The target is an HMA domain-containing protein from Verrucomicrobiota.

Target sequence: MNSPVLSRRFASVLCAFFLTLPLLHAEEQTGTYRLIGLSSPEREADLREVLKAVPDVALVSLDAAKAEVTLRYELEKLFPTAKPKQPPAPEKITERVSSLIGQASKNTFTVTAPSTVPADKLTKVEIPIGVLDCKACRYAAYQAVAKVDGVERATVSVTPSAVIAWIDATRTKREALEEALKKARVELLNK

Starting minibinder sequence: DRLRDEVYRLLLRYGPEYRDEIDDFIDYFERRYGRRILERFRFILENNRDGRFFYLALRDWRNR

The two are predicted to dock like this:
């Protein structure tokens, strides 16, 4: 009876045992998403509270400067009626995560695919506006600008009272943002 | 005051648990910014997707 062969057989069994532990987490993964709704720094705390109410999605990190969030989840829990070993398309995952966050936040937070535009290629635009110490007014102004194609990030400043946006200048410009604000009946300050 | 009553009803729709805060909320913003703010509140509140942020505003108002 060959002792080296027996030792290799026991080692193979142990290796197979350790390989099964990673498979218990095979469907757990992370995704990085563009965060919609991060209109000012206090919204970071709001996001953390929202995610406590979404047990199927865990916050890994928030990059507030880029308005990006990294989340951890299990596909089986996101898609409980789907077959767990047939992973959904990335777009379906984004839609599902956005829906869960939206439901928990009354759609004050959603996510989309990450931006492909480098931060150093964005142009900063600042548009003075009136009336900012109402949270709903701040977010309505933010939302009007954030929906414009070519706006990669936006925030509302109180001092000075303004909408600040980082735009892809090949896709949009200040005038488009001003028109979106006017359409939303945001007061533009006359300067 | 029809504009104020309409704003009150719309705020109550989005934040019924903050009923006791609504009158003080309206009075504060109208005193500070005049009637124009109530016209803007009504416009935002009539857009169901944007009006929901008044729930958060009323919550924060209670907690200030």
């Amino acid at each position: 009876m060959n002792s080296p062969v027996l030792s290799r057989r026991f080692a193979s069994v142990l290796c197979a045992f350790f390989l099964t532990l990673p498979l218990l987490h095979a469907e757990e993964q992370t995704g990085t998403y563009r965060l919609i709704g991060l209109s000012s720094p206090e919204r970071e705390a709001d996001l953390r509270e929202v995610l406590k109410a979404v047990p199927d999605v865990a916050l890994v990190s928030l990059d507030a400067a880029k308005a990006e969030v990294t989340l951890r989840y299990e596909l089986e829990k996101l898609f409980p009626t789907a077959k767990p070993k047939q992973p959904p398309a990335p777009e379906k995952i984004t839609e599902r995560v956005s829906s869960l966050i939206g439901q928990a936040s009354k759609n004050t937070f959603t996510v989309t695919a990450p931006s492909t535009v480098p931060a150093d290629k964005l142009t900063k635009v600042e548009i003075p506006i009136g009336v900012l110490d109402c949270k709903a007014c701040r977010y309505a102004a933010y939302q009007a600008v954030a929906k414009v194609d070519g706006v990669e990030r936006a925030t509302v400043s109180v001092t000075p009272s303004a909408v600040i946006a980082w735009i892809d200048a090949t896709r949009t410009k200040r005038e488009a943002l001003e028109e979106a604000l006017k359409k939303a009946r945001v007061e533009l300050l006359n300067k | 005051d029809r504009l104020r009553d309409e704003v009150y009803r719309l705020l109550l729709r989005y934040g019924p648990e903050y009923r006791d805060e609504i009158d003080d909320f309206i009075d504060y913003f109208e005193r500070r910014y005049g009637r124009r703010i109530l016209e803007r509140f009504r416009f935002i509140l009539e857009n169901n997707r944007d009006g929901r942020f008044f729930y958060l505003a009323l919550r924060d108002w209670r907690n200030r």

Every structure and every verdict on binding here comes from a computed model of the interface, not from measurement.

## Round 1: Asn63

What does N63R, near the end of the binder's fourth helix, do to the starting design?

Predicted binding is stronger. Asn63 has no lasting partner on the target, whereas arginine forms a salt bridge with target Glu49. The longer, positively charged side chain probably accounts for the gain, which comes even though binder Phe54 loses touch with target Cys134. This variant becomes the reference, the best design so far and the basis for further mutations.

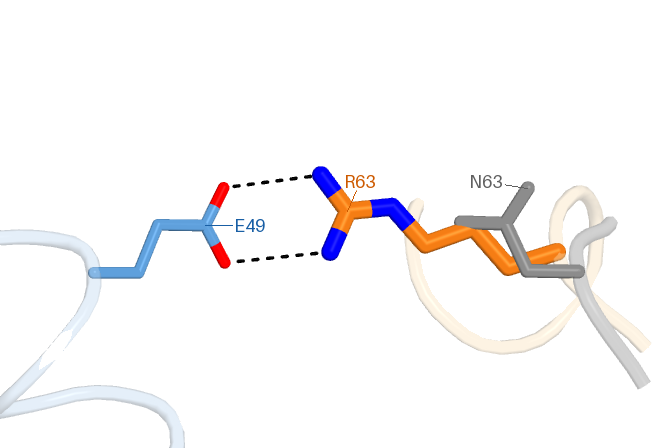
N63R beside target Glu49, with the old side chain in gray, the new one in orange and the target in blue. The close-ups each come from a single predicted structure, whose polar contacts are dashed; the text follows the consensus of the predictions, so the two can differ.

## Round 2: Phe54

F54Y adds a hydroxyl to a ring in helix 4. How does the design respond?

It is expected to be a much weaker binder. Phe54 rests against target Ala136, but tyrosine keeps no consistent contact. The binder shifts, and despite new contacts elsewhere in helix 4, its Phe41 leaves target Cys134 and Cys137 and its Phe53 leaves target Thr108. The polar hydroxyl may fit poorly in this nonpolar spot, and phenylalanine stays.

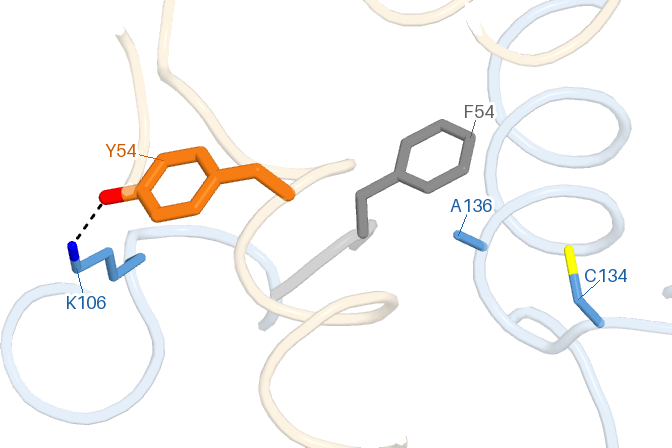
F54Y with target Lys106, Cys134 and Ala136.

## Round 3: Arg52

What follows when R52D reverses a charge early in helix 4?

Predicted binding is weaker, so the reference keeps arginine. Arg52 lies along target Asn107 and Thr108 and hydrogen-bonds to the Asn107 backbone. The shorter aspartate retains only Thr108, and binder Phe41 again parts from the target cysteines. Losing the hold on this target loop plausibly costs more than the contacts gained elsewhere repay.

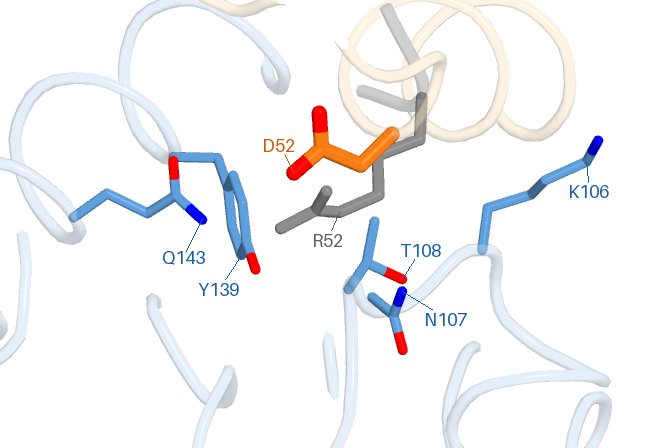
R52D near target Lys106, Asn107 and Thr108.

## Round 4: Leu56

How does L56E, an acid in place of a leucine midway along helix 4, compare with the reference?

The prediction is for far weaker binding. Leu56 touches target Thr108, while the glutamate variant cannot be placed reliably on the target, so its contacts are unknown. One likely explanation is the cost of stripping water from a charged group where a hydrocarbon used to sit. The mutation is dropped.

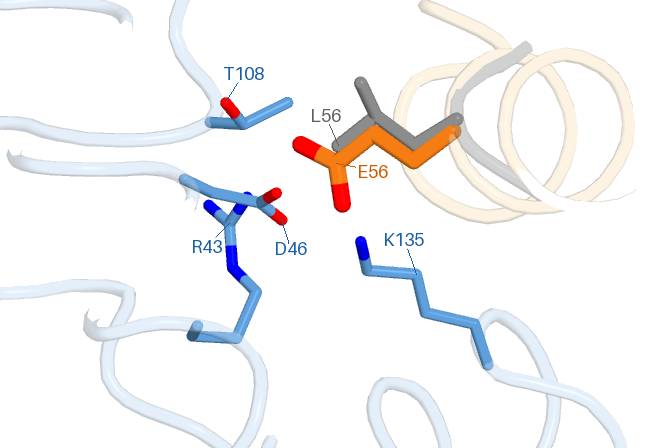
L56E, overlaid on the reference pose, with target Arg43, Asp46, Thr108 and Lys135.

## Round 5: Tyr55

Y55D puts aspartate at the neighboring position in helix 4. What is the effect?

This variant is expected to bind more weakly and is set aside. Both side chains touch target Lys106, but aspartate forms no salt bridge with it, despite the opposite charges. The binder also moves, gaining contacts through Leu56 and Asp60 while losing others through Phe41 and Phe53. Aspartate may be too short to replace the ring's surface or pair well with the lysine.

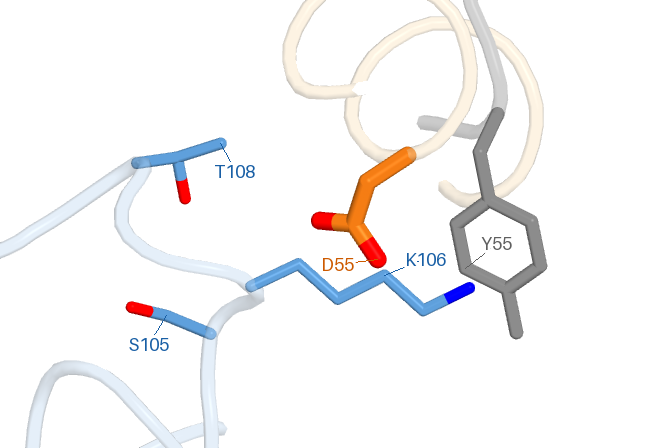
Y55D with target Ser105, Lys106 and Thr108.

## Round 6: Glu39

What happens when E39M trades an acid for a nonpolar side chain in helix 3?

Predicted binding is about the same. Glu39 only grazes target Arg185, and methionine finds no regular partner. With little interaction to lose and none gained, the position seems to matter little, and the reference stands.

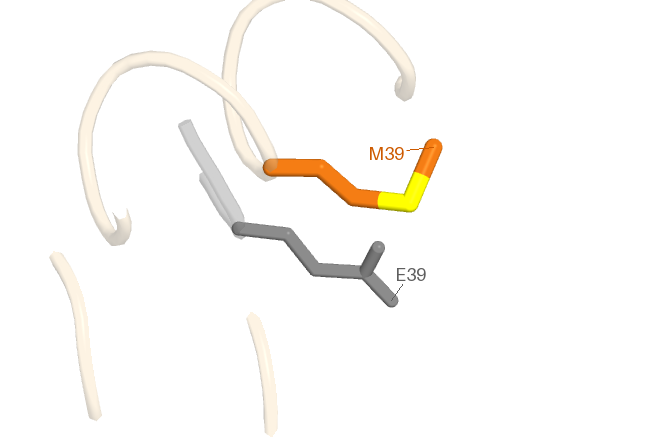
E39M, with no target residue near enough to draw.

## Round 7: Asp60

D60Q exchanges an acid in helix 4 for a neutral amide. Where does that leave the design?

Predicted binding becomes much weaker. Asp60 forms a salt bridge with target Lys135, although it also lies near the similarly charged target Asp46. Glutamine would remove both attraction and repulsion, and the result suggests that the attraction matters more. The variant has no dependable modelled pose in which to check this, and Asp60 is retained.

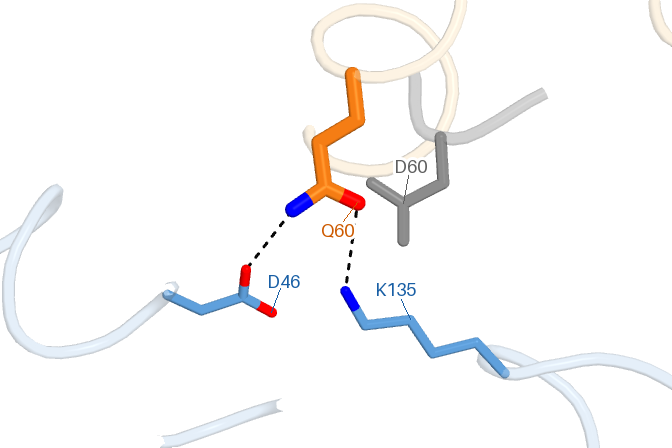
D60Q with target Asp46 and Lys135.

## Round 8: Phe53

How does the binder fare with F53T, which gives helix 4 a small, branched side chain?

A weaker binder is expected. Phe53 spans target Arg43, Thr108, Ala136 and Tyr139, while threonine reaches only Ala136 and Tyr139. The broad ring probably covers this patch more fully, and threonine is also less favorable in a helix. The reference is unchanged.

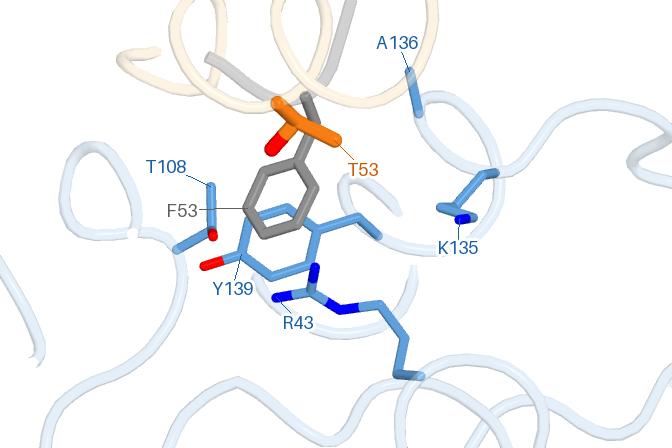
F53T among target Arg43, Thr108, Lys135, Ala136 and Tyr139.

## Round 9: Arg32, Phe53 and Arg59

What is the combined effect of R32S/F53Y/R59D, spread over helices 2 and 4?

Predicted binding is much stronger, and all three mutations enter the reference. Arg59 pairs with target Asp46 but sits near the positive target Lys135. Aspartate reverses this arrangement, bridging to Lys135 while lying near Asp46. Tyr53 keeps target Ala136 and Tyr139 and exchanges Arg43 and Thr108 for Ala140. Ser32 gives up arginine's salt bridge to target Asp133, and binder Phe41 moves from the target cysteines to Ala136.

An additional acid beside target Lys135 is an appealing explanation, but this round cannot assign the credit to any one mutation.

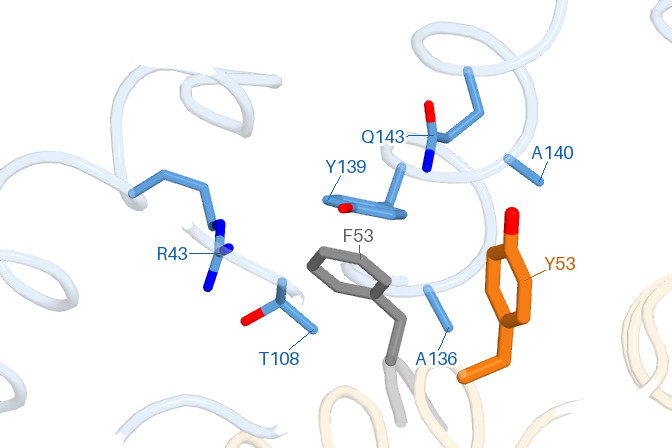
F53Y with nearby target residues, including Ala136, Tyr139 and Ala140.

## Round 10: Ile37

I37T places a smaller, more polar residue in helix 3. What comes of it?

The design is expected to be a stronger binder, and Thr37 is carried into the reference. Ile37 only brushes target Cys134 and Cys137, whereas threonine settles against Cys134. No new hydrogen bond appears, so a closer fit of the smaller side chain is a plausible reason.

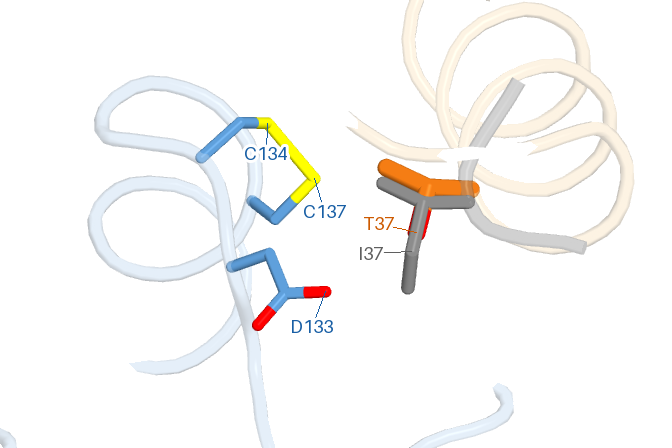
I37T beside target Asp133, Cys134 and Cys137.

## Round 11: Tyr53

What does Y53I, an aliphatic side chain in place of the helix 4 tyrosine, do?

It weakens predicted binding and is not kept. Isoleucine still meets target Tyr139 and Ala140 but misses Ala136, and binder Tyr55 loses target Thr108. Together with the threonine result, this suggests that position 53 prefers a flat aromatic ring to a branched side chain, even a hydrophobic one.

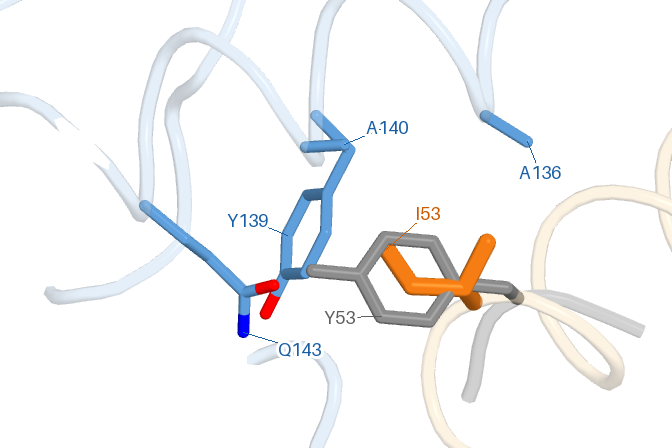
Y53I with target Ala136, Tyr139, Ala140 and Gln143.

## Round 12: Arg31

How does the charge reversal R31D in helix 2 affect the design?

Little changes in predicted binding. Neither arginine nor aspartate engages the target in a sustained way, which probably explains why the same substitution that hurts at binder position 52 is tolerated here. The reference keeps Arg31.

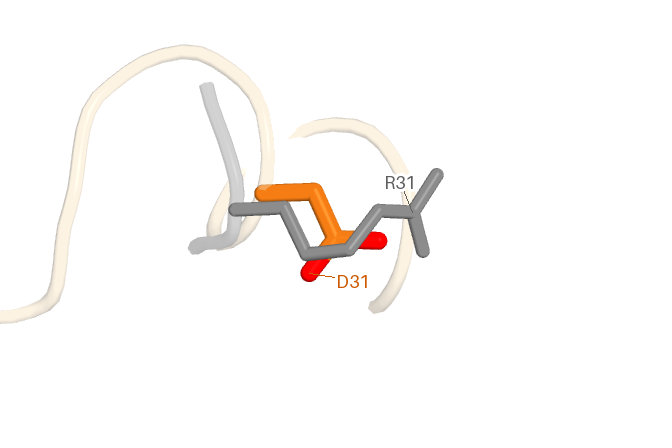
R31D, with no target residue within drawing range.

## Round 13: Leu3, Glu30 and Asp59

L3D/E30D/D59R alters helices 1, 2 and 4 together. What is the result?

A far weaker binder is predicted, and none of the mutations is adopted. Replacing Asp59 removes its salt bridge to target Lys135, and arginine makes only glancing contact with that lysine and target Glu49. Binder positions 3 and 30 have no persistent target partners before or after. The result fits a preference for an acid at 59 without isolating it, since aspartates at 3 and 30 could also destabilize the binder's own helices.

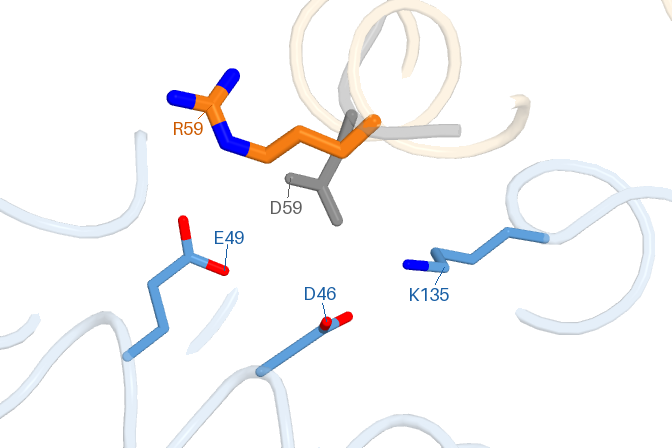
D59R with target Asp46, Glu49 and Lys135.

## Round 14: Tyr53 again

What happens when Y53F alone removes the hydroxyl from this helix 4 ring?

Predicted binding holds roughly level, and the reference keeps tyrosine. Both rings lie against target Ala136, Tyr139 and Ala140, so the hydroxyl appears dispensable. This also suggests that the gain in round 9 owes more to R32S, R59D or both than to F53Y.

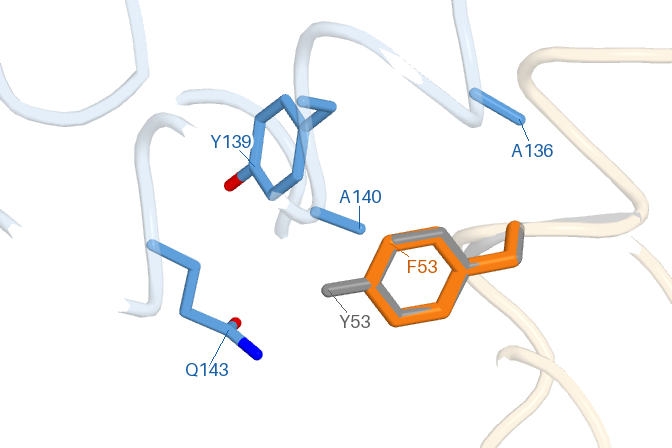
Y53F with target Ala136, Tyr139, Ala140 and Gln143.

## Round 15: Tyr33, Asn48 and Tyr53

How does Y33K/N48R/Y53F, involving helix 2, a loop and helix 4, compare?

It is expected to bind about as well as the reference, which stays in place. Tyr33 rests on target Asp133 and Cys134, while lysine merely skims Asp133. Asn48 scarcely reaches target Lys147, and arginine adds a hydrogen bond to target Gln143 but brings positive charge near that lysine. Phe53 preserves the ring's contacts. Gains and losses may cancel, though each could simply be small.

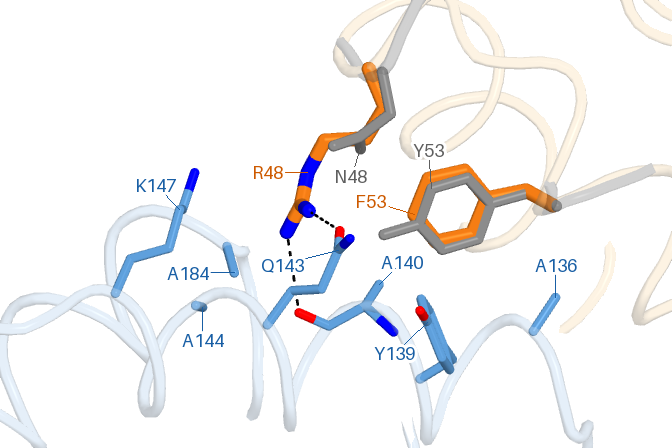
Y53F and N48R with target residues including Tyr139, Gln143 and Lys147.

## Round 16: Tyr55 again

Y55E introduces glutamate into helix 4. What does the model make of it?

Predicted binding is essentially unchanged, so Tyr55 remains. Tyrosine lies across target Ser105, Lys106 and Thr108. Glutamate touches only Lys106 but forms a salt bridge with it, which may make up for the lost surface. Its extra reach could explain the contrast with aspartate in round 5, although the reference has also changed since then.

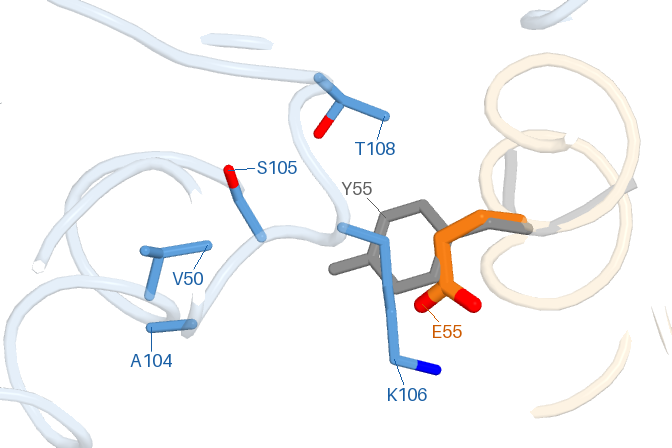
Y55E near target Ser105, Lys106 and Thr108.

## Round 17: Leu56 again

What is the effect of L56F, a larger hydrophobic residue in the middle of helix 4?

The variant is expected to be a weaker binder, and leucine is kept. Phenylalanine retains leucine's contacts with target Thr108, Lys135, Ala136 and Tyr139 and adds Arg43. However, binder Tyr53 loses target Ala136, binder Tyr55 loses target Ser105, and binder Arg52 trades target Thr108 for a hydrogen bond to the Asn107 backbone. The bulkier ring seems to disturb the fit of its neighbors.

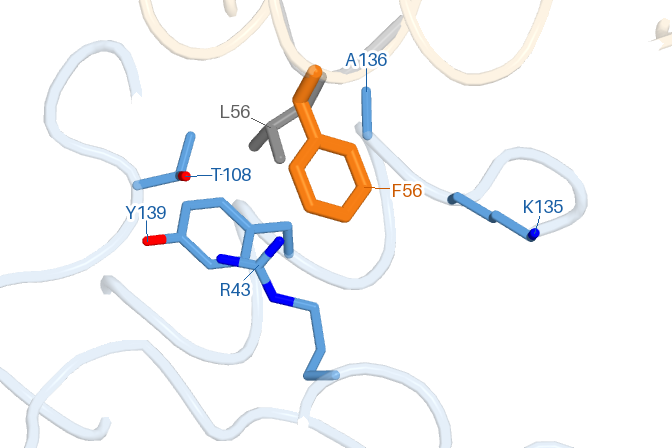
L56F among target Arg43, Thr108, Lys135, Ala136 and Tyr139.

## What the predictions favor

The best design is the reference set in round 10. It carries R32S/I37T/F53Y/R59D/N63R, has a confidently modelled interface, and is predicted to bind much more strongly than the starting design.

Final sequence: DRLRDEVYRLLLRYGPEYRDEIDDFIDYFERSYGRRTLERFRFILENNRDGRYFYLALDDWRRR

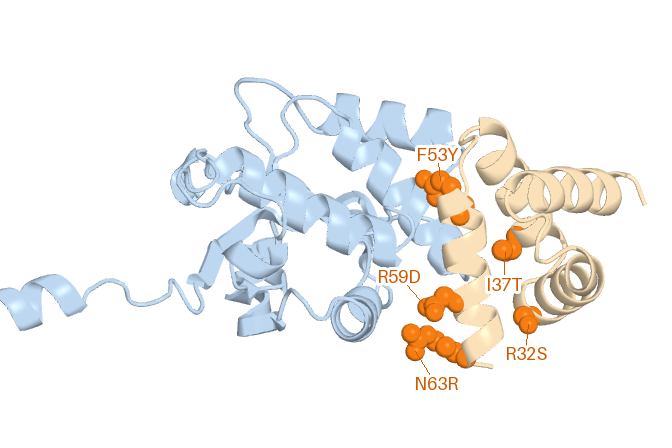
The final complex, with the target in pale blue, the binder in pale orange and side chains that differ from the start as orange spheres.

The predictions favor a binder whose fourth helix fits closely over target Thr108, Ala136, Tyr139 and Ala140, with phenylalanine or tyrosine at 53 and leucine at 56. Phenylalanine is preferred to tyrosine at 54, although it no longer contacts the target steadily in the final design. Along the target loop from Lys106 to Thr108, the binder does best with arginine at 52 and tyrosine or glutamate at 55.

Target Lys135 appears to call for acidic partners: binder Asp60 and probably Asp59, whose evidence comes only from combined mutations. Arginine at binder position 63 reaches the target's nearby acids, Glu49 at first and Asp46 in the final design. Threonine is favored at binder position 37, where it joins Phe29 and Tyr33 around target Cys134. Binder Arg40, Phe41, Phe43 and Ile44 extend the interface, but their preferences are untested.

The predictions disfavor aspartate at binder positions 52 and 55, a small or branched residue at 53, an acid or extra bulk at 56, and loss of the charge at 60. The mutations tried at 31 and 39, which hardly meet the target, make little difference to predicted binding.